Q: The target is the enhancer of yellow 2 transcription factor from Entamoeba, or possibly one domain of it, and the binder is a nanobody.

Target sequence: MTTNLETNQVEYFVQNPASEAIVMKSYTKLSECGWRQYMIGKIGEDLRTLTESGVHPERLTEQKLEEIVQKHLDDFPPEIMNELMSDIIGFYEKA

Starting nanobody: EVQLVESGGGTVQPGGSLRLSCEVSGTGFLILGMGWDRQAPGKQRELVATITNGGITNYADSVKGRFAISRDKDKNTVYLEMNNLKPEDTAVYYCDVLSYSLRSGVDLNSWGQGTQVTVSS

The two are predicted to dock like this:
């Protein structure tokens, strides 16, 4: 069982405007370095390959979509990852 | 949901070695990266080591050259090999998983019980 403090910290992060700023900063950096366009392109290639093999996109499960996305996350930008992890740790320390 | 099981801590003499492990399990999320952070008594948590899904590592200056992070993608397990341990490395060590899910968005999962590392003469 998760303690009440740990549960409260998760709810605090998810619902707090400061956590939105942390996430939006990272999204902005991902967009500026081309990562978002890279991912859209890679996922699009996989979806087209599935469609050409007879798999309809409407029939994709959430699990299958996660598998497609996860394999392209090997190249997630390390600097952005490190900054995001540090920012979130710092957010929880101030709470 | 993300589930973490940390292990490998203990008490060692200065100069000794330990290897920490963290097994990550659960469904419904993407892994963006993994790492270890630590909290010494009376101090704030600090990020010690990180690893990308592609194997690129980064370390805090205080542990560079002594600690090595690695992962086993088949088992979703992350390791921290700690060598030449010093009293200042005494802390609770926590496994970190940076995740994304549709339900919760981005989050850092670091609320395991942690594993105690004690370096004492």
């Amino acid at each position: 069982m998760t303690t009440n403090l740990e549960t409260n910290q998760v709810e605090y992060f998810v619902q707090n405007p400061a956590s939105e700023a942390i996430v939006m900063k990272s999204y902005t950096k991902l967009s500026e370095c081309g990562w978002r366009q890279y991912m859209i392109g890679k996922i699009g290639e996989d979806l087209r390959t599935l469609t050409e093999s007879g798999v309809h996109p409407e029939r994709l499960t959430e699990q299958k979509l996660e598998e497609i996305v996860q394999k392209h996350l090997d190249d997630f930008p390390p600097e952005i990852m490190n900054e995001l992890m540090s920012d979130i740790i710092g957010f929880y320390e101030k709470a | 949901e993300v589930q973490l099981v940390e292990s490998g801590g203990g008490t060692v003499q200065p100069g000794g070695s330990l290897r920490l492990s963290c097994e990550v399990s659960g469904t419904g999320f993407l892994i963006l990266g993994m790492g270890w952070d630590r909290q010494a008594p009376g101090k704030q948590r600090e990020l010690v080591a990180t690893i990308t899904n592609g194997g690129i590592t980064n370390y805090a200056d205080s542990v560079k050259g002594r600690f090595a992070i690695s992962r086993d993608k088949d088992k979703n397990t992350v390791y921290l090999e700690m060598n030449n341990l010093k009293p200042e490395d005494t802390a609770v060590y926590y496994c970190d998983v940076l995740s994304y899910s549709l339900r919760s968005g981005v989050d850092l999962n670091s609320w395991g019980q942690g594993t105690q590392v004690t370096v004492s003469s």

What is the site like?

A: It is mostly helical, with hydrophobic target residues such as Leu73, Leu84, Met85 and Ile89 alongside polar ones such as Asp74 and Asn82. All structures and binding outcomes here are computed, and none has been measured. Numbering is sequential along each chain and follows no antibody scheme.

Q: Tell me what Leu32Trp with Asp107Val does to the binder's affinity.

A: The pair lowers predicted affinity sharply. Trp32, in CDR1, keeps leucine's contacts with target Leu73 and Phe76 and adds Leu84. Val107, in CDR3, also meets target Leu84 but gives up aspartate's hydrogen bond to Tyr92. The binder shifts and loses packing elsewhere, which may outweigh the gains. The starting design remains the running best.

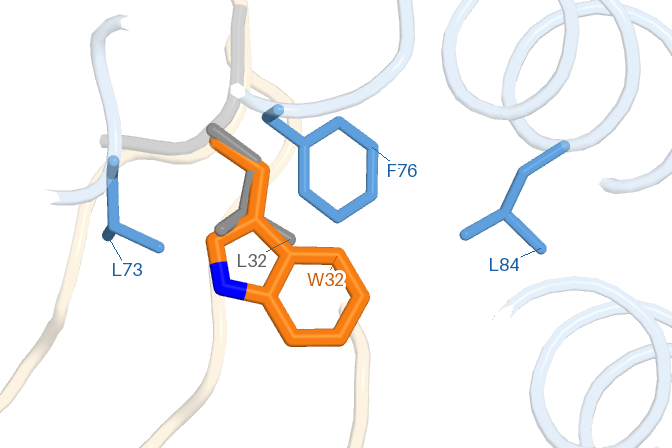
Leu32Trp, with the old side chain gray, the new one orange, and target Leu73, Phe76 and Leu84 blue. These views use one predicted model apiece and draw its polar contacts as dashes; only those that persist from model to model count as bonds in the text.

Q: Does Gly35Trp with Gly54Ser tend to improve or spoil binding?

A: It is predicted to spoil it badly. Gly35 in CDR1 grazes target Met85, and Gly54 in CDR2 forms a backbone hydrogen bond with target Asp74. The mutant has no reliable pose, so crowding at these glycines is only a possible explanation.

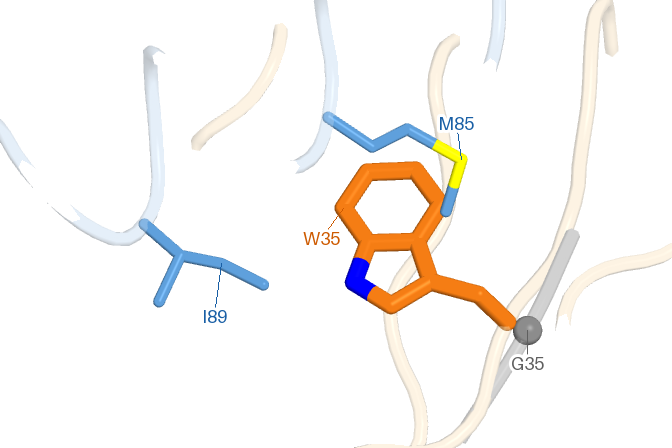
Gly35Trp laid onto the earlier design's pose, with target Met85 and Ile89.

Q: In what direction, if any, would Ile56Arg with Leu98Phe move binding?

A: Steeply downward, in the prediction. Before the change, Ile56 in CDR2 rests on target Pro78, and Leu98 in CDR3 on target Leu84 and Met85. Charge or extra bulk may suit these nonpolar spots poorly, but no dependable complex emerges to show it.

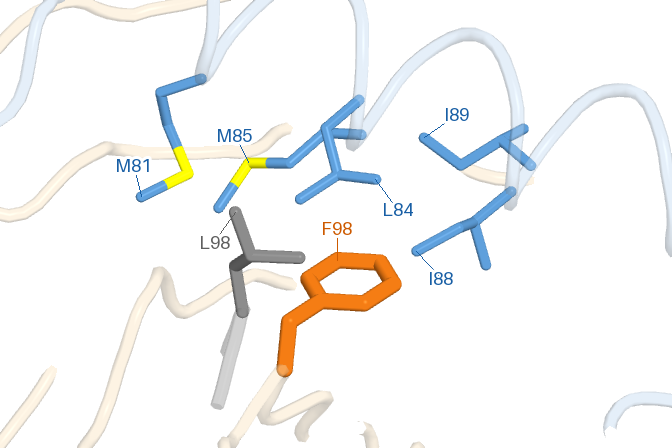
Leu98Phe with target Met81, Leu84, Met85, Ile88 and Ile89.

Q: Suppose Leu32Trp, Val106Ile, Asp107Val and Asn109Leu are introduced. What happens?

A: Predicted binding improves, and this mutant becomes the running best. In a shifted pose, Trp32 reaches target Tyr27, Leu30 and Leu84 as well as Leu73 and Phe76. Residue 106 moves from target Leu84 to Val14, and Val107 trades the bond to target Tyr92 for packing against Tyr27. Where asparagine has no steady partner, Leu109 takes over target Met85, Ile88 and Ile89 from binder Leu108. Binder Arg103 also gains a salt bridge to target Glu62. Since Leu32Trp and Asp107Val fare badly as a pair, Ile106, Leu109 or both appear to make the difference.

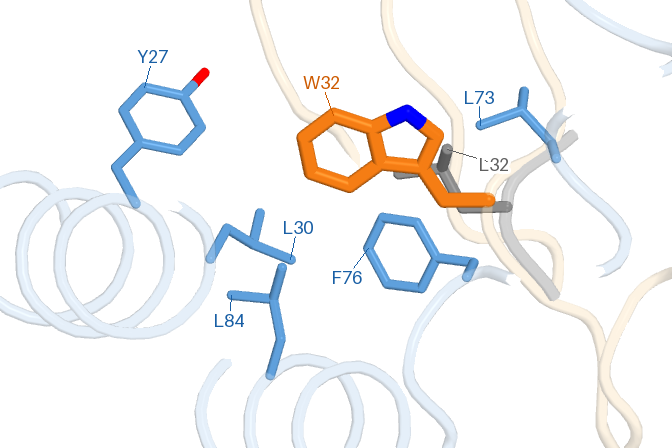
Leu32Trp with target Tyr27, Leu30, Leu73, Phe76 and Leu84.

Q: Does Gly28Gln with Gly105Asn make this a weaker binder?

A: Not weaker, just about equivalent in the prediction, so neither is kept. Residue 28 in CDR1 loses its backbone hydrogen bond to target Glu66, and residue 105 in CDR3 its faint touch on target Tyr27. The salt bridge to target Glu62 goes too, but gains elsewhere, including a hydrogen bond from binder Asn53, may compensate.

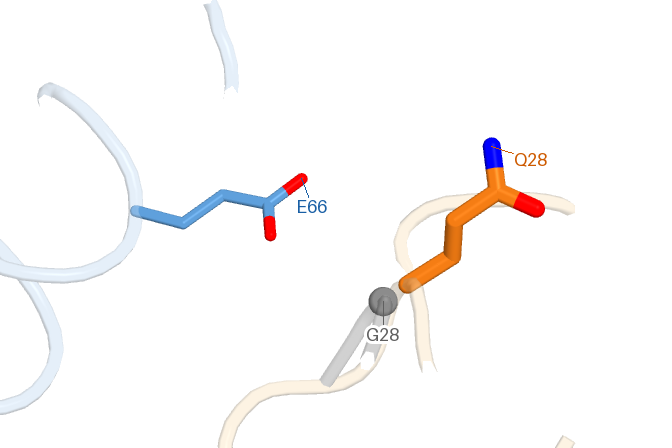
Gly28Gln with target Glu66.

Q: Does Phe29Trp with Trp32Phe give better affinity than the running best has?

A: No, far poorer predicted affinity. Residue 29 in CDR1 only skims the target either way. Phe32 holds target Phe76 but loses Tyr27, Leu30, Leu73 and Leu84. That may contribute, although the two replacements cannot be judged separately.

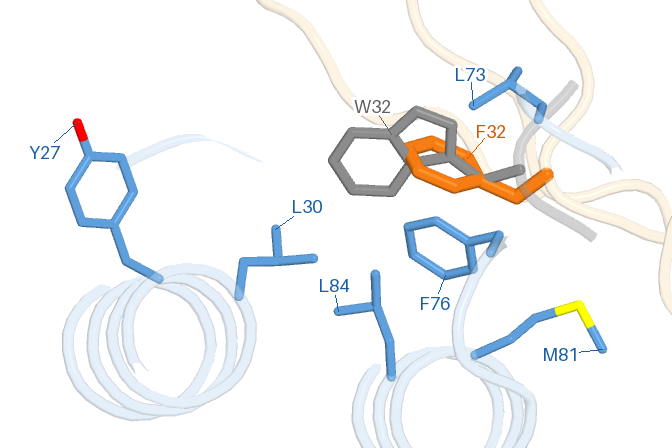
Trp32Phe with target Tyr27, Leu30, Leu73, Phe76, Met81 and Leu84.

Q: Tell me what Ile31Tyr, Trp32Phe, Gly33Ala and Leu109Asn do to affinity.

A: They lower predicted affinity greatly and leave the pose uncertain. In the running best, the Ile31 backbone bonds to target Gln70, Gly33 lies close to target Met81 and Met85, and Trp32 and Leu109 cover hydrophobic patches. Reshaping CDR1 while making residue 109 polar could disturb both patches.

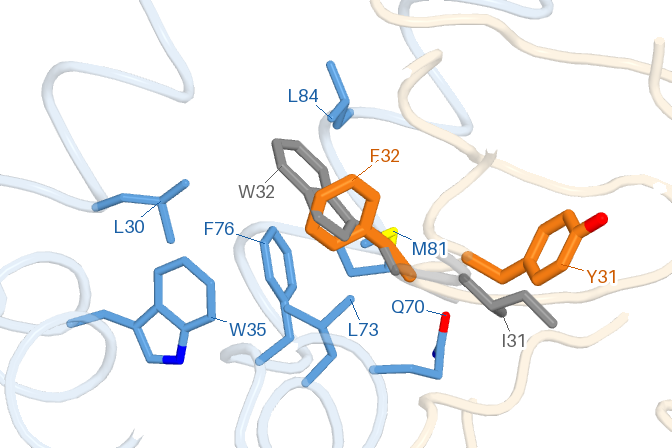
Trp32Phe and Ile31Tyr with target Leu30, Trp35, Gln70, Leu73, Phe76, Met81 and Leu84.

Q: Does Trp32Leu with Leu109Asn improve binding or spoil it?

A: It spoils modelled binding severely, and no convincing pose remains. Both positions revert to their starting residues, which suggests that the remodelled interface depends on tryptophan's broad reach, on leucine's cover of target Met85, Ile88 and Ile89, or on both.

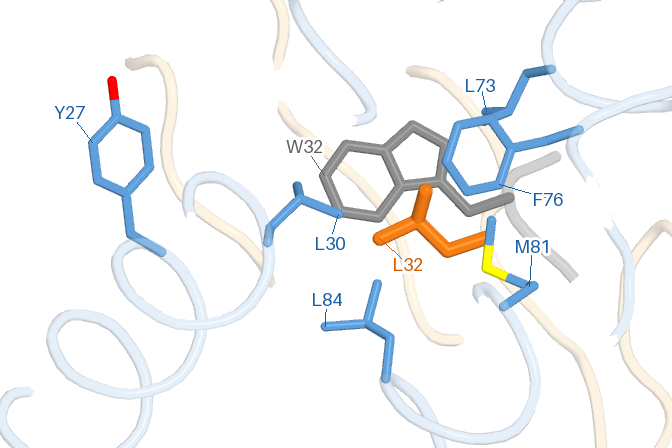
Trp32Leu with target Tyr27, Leu30, Leu73, Phe76, Met81 and Leu84.

Q: Which way, if any, would Trp32Leu, Gly33Thr, Leu98Lys and Leu109Asp move binding?

A: Far downward, by prediction, with no trustworthy pose. Besides altering CDR1, this puts charges in place of the leucines that lie against target Met85 and its hydrophobic neighbours. Burying a charge without a partner is usually costly, which is a plausible cause.

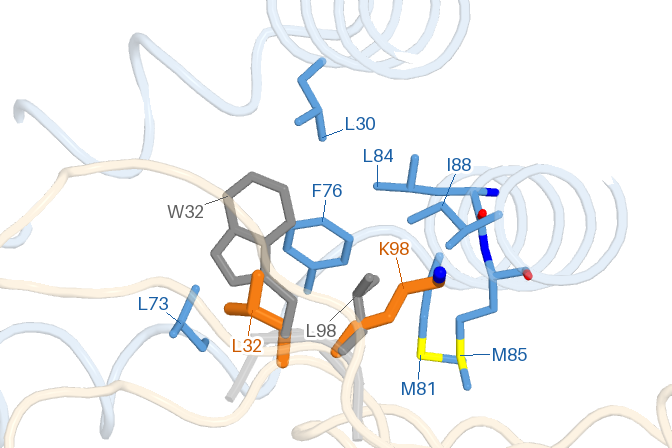
Trp32Leu and Leu98Lys laid onto the earlier design's pose, with target Leu30, Leu73, Phe76, Met81, Leu84, Met85 and Ile88.

Q: Suppose Trp32Ile and Ile56Trp go in. What happens to binding?

A: Little change is predicted, and the running best stands. Ile32 retains only target Phe76, while Trp56 sits on target Pro78 as isoleucine does. So losing tryptophan's reach at 32 need not sink a design. The larger ring at 56 might compensate, but the contacts do not settle that.

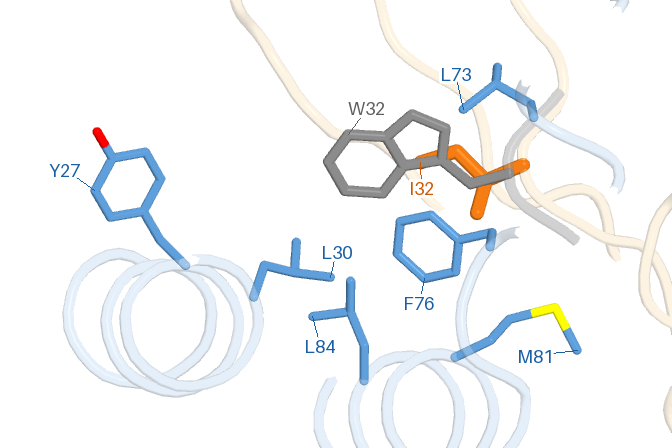
Trp32Ile with target Tyr27, Leu30, Leu73, Phe76, Met81 and Leu84.

Q: Do Gly33Ala, Gly54Met, Tyr100Phe and Leu102Ile make it a weaker binder?

A: Yes, much weaker in the prediction, and it cannot be placed with confidence. The CDR3 replacements are conservative, at Tyr100, which brushes target Tyr27, and Leu102, which leans on target Glu66. The others add side chains close to target Met81, Met85 and Asp74, where room may be short.

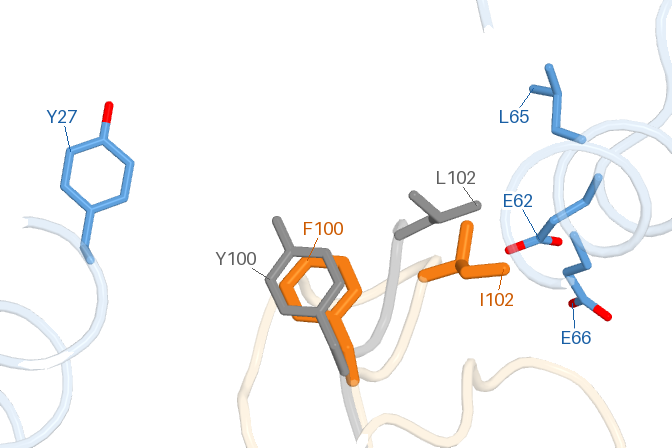
Leu102Ile and Tyr100Phe with target Tyr27, Glu62, Leu65 and Glu66.

Q: Does Ile56Phe with Ser110Lys give better affinity than the running best?

A: Yes, better predicted affinity, and both carry forward. Phe56 keeps the contact with target Pro78, and binder Thr50 gains packing against target Asn82. Residue 110 in CDR3 has no steady partner before or after. Aromatic rings often stack well on proline, though a contribution from lysine cannot be excluded.

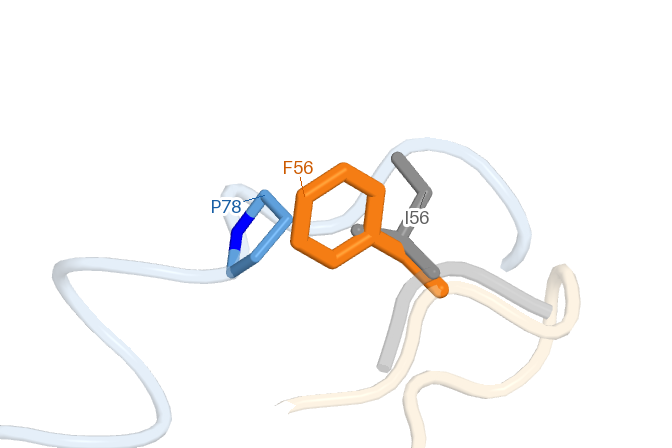
Ile56Phe with target Pro78.

Q: Tell me what the binder replacements Leu30Phe and Asp96Glu do to affinity.

A: They lower it greatly, by prediction. Residue 30 in CDR1 still lies against target Glu66, Val69, Gln70 and Leu73, and residue 96 in CDR3 still grazes target Met85 and Ile89. However, binder Leu47 loses target Met85, and binder Thr50 and Asn58 lose their packing with target Asn82. The larger side chains may unsettle the fit.

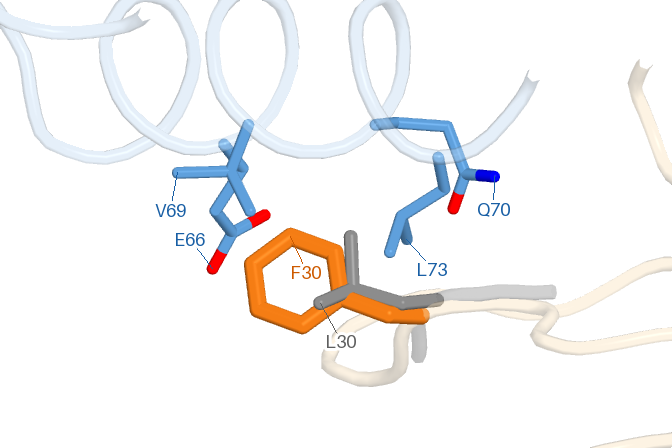
Binder Leu30Phe with target Glu66, Val69, Gln70 and Leu73.

Q: Do Gly54Asn, Phe56Tyr, Asp96Thr and Leu98Asn tend to improve or spoil binding?

A: They are predicted to spoil it badly, with no credible pose. Asn98 puts a polar amide where leucine meets target Leu84 and Met85, and Asn54 replaces the glycine bonded to target Asp74. Either could hurt, but neither is isolated from the other replacements.

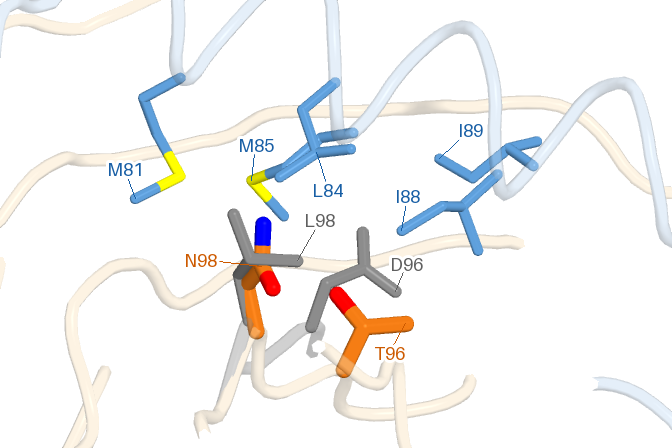
Leu98Asn and Asp96Thr with target Met81, Leu84, Met85, Ile88 and Ile89.

Q: In what direction, if any, would Ser104Arg with Leu108Phe move binding?

A: Upward, in the prediction, making this the running best. Both sit in CDR3. Serine has no steady partner, whereas Arg104 reaches target Glu11 in a salt bridge. Phe108 keeps target Val10, though not leucine's contact with Phe13. Binder Asn53 gains a hydrogen bond to the target Leu73 backbone, and binder Leu98 adds target Met81. The charge pair is a plausible contributor, but the credit is shared.

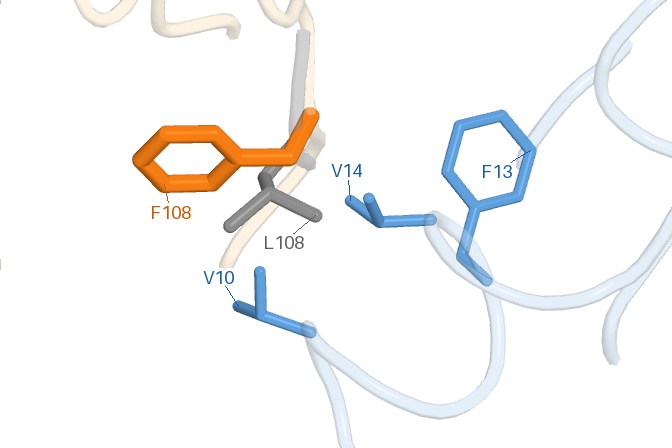
Leu108Phe with target Val10, Phe13 and Val14.

Q: Suppose Asn53Ser and Gly54Phe are introduced. What happens?

A: Binding is expected to weaken. In CDR2, the shorter Ser53 still touches target Asp74 but loses both the hydrogen bond and the packing with Leu73. Phe54 lies against target Asp74 without glycine's backbone bond. The new packing seems a poor exchange for those bonds.

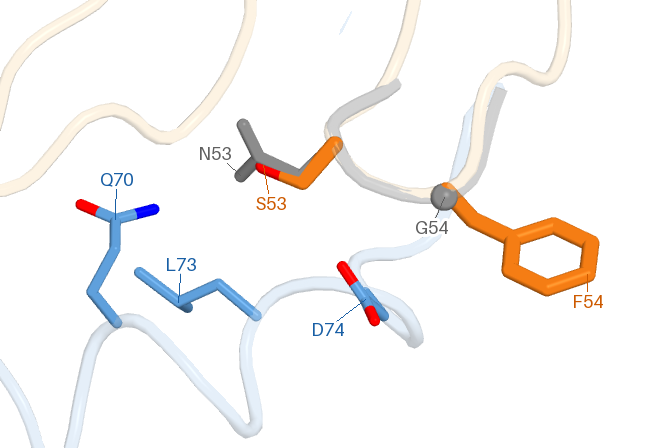
Asn53Ser and Gly54Phe with target Gln70, Leu73 and Asp74.

Q: Do Trp32Leu, Arg104Ser, Leu109Asn and Lys110Ser make a weaker binder?

A: Yes, a far weaker one, as modelled. Leu32 keeps only target Leu73 and Phe76, Ser104 loses the salt bridge to target Glu11, and Asn109 holds only target Ile88. Ser110 gives up faint contacts with target Glu6, Gln9 and Val10. Losing hydrophobic cover and a charge pair together probably explains the drop.

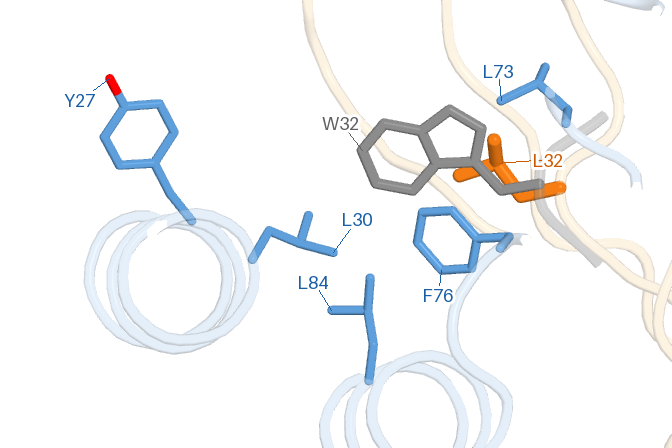
Trp32Leu with target Tyr27, Leu30, Leu73, Phe76 and Leu84.

Q: Does Gly35Tyr with Leu98Ile give better affinity than the running best?

A: No, much poorer predicted affinity. Where glycine just brushes target Met85, Tyr35 presses on Ile89. Ile98 keeps target Met85 but exchanges Met81 and Leu84 for Ile88 and Ile89. The pose shifts, and binder Trp32 trades target Tyr27, Leu30 and Leu73 for Met81 and Ile88. Bulk at 35 or branching at 98 may push the binder out of place.

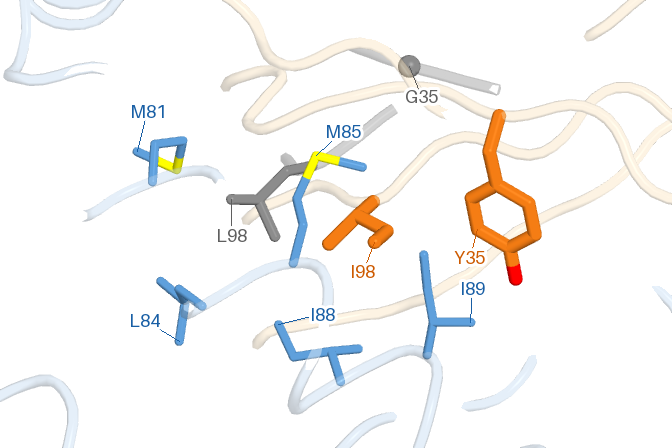
Leu98Ile and Gly35Tyr with target Met81, Leu84, Met85, Ile88 and Ile89.

Q: Which design is best overall?

A: The one carrying Leu32Trp, Ile56Phe, Ser104Arg, Val106Ile, Asp107Val, Leu108Phe, Asn109Leu and Ser110Lys. It is predicted to bind far better than the start, with a confidently modelled interface.

Final sequence: EVQLVESGGGTVQPGGSLRLSCEVSGTGFLIWGMGWDRQAPGKQRELVATITNGGFTNYADSVKGRFAISRDKDKNTVYLEMNNLKPEDTAVYYCDVLSYSLRRGIVFLKWGQGTQVTVSS

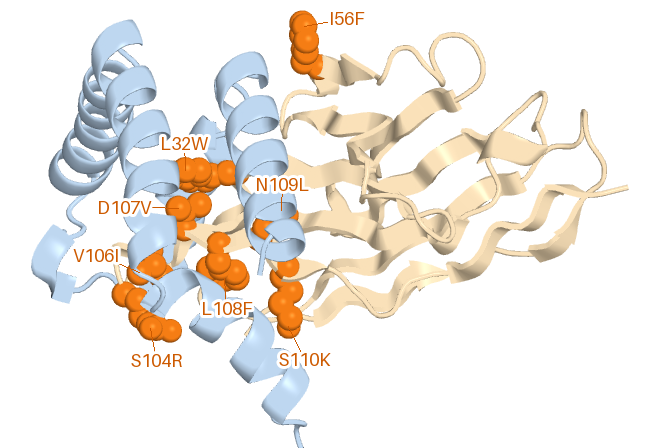
The whole final complex, with the target pale blue, the binder pale orange and side chains that differ from the start as orange spheres.

Q: What does this target want from a binder?

A: The predictions favor hydrophobic cover of its helices. Binder Leu98 and Leu109 cover the patch around target Met85, binder Leu30 lies against target Val69 and Leu73, and binder residues 106 to 108 meet target Val14, Val23 and Val10. Tryptophan reaches furthest at binder position 32, although isoleucine does about as well when paired with Trp56. An aromatic ring at 56 appears to suit target Pro78.

Around that core, they favor matched polar groups: binder Asn53 and Gly54 bonding to the target backbone at Leu73 and Asp74, and binder Lys73, Arg103 and Arg104 pairing with target Asp74, Glu62 and Glu11.

They disfavor mutants that replace binder Gly33, Gly35, Gly54 or Leu98, make position 109 polar, or enlarge residues 30 and 96 together. Because every replacement comes with others, each of these single-position preferences remains an inference.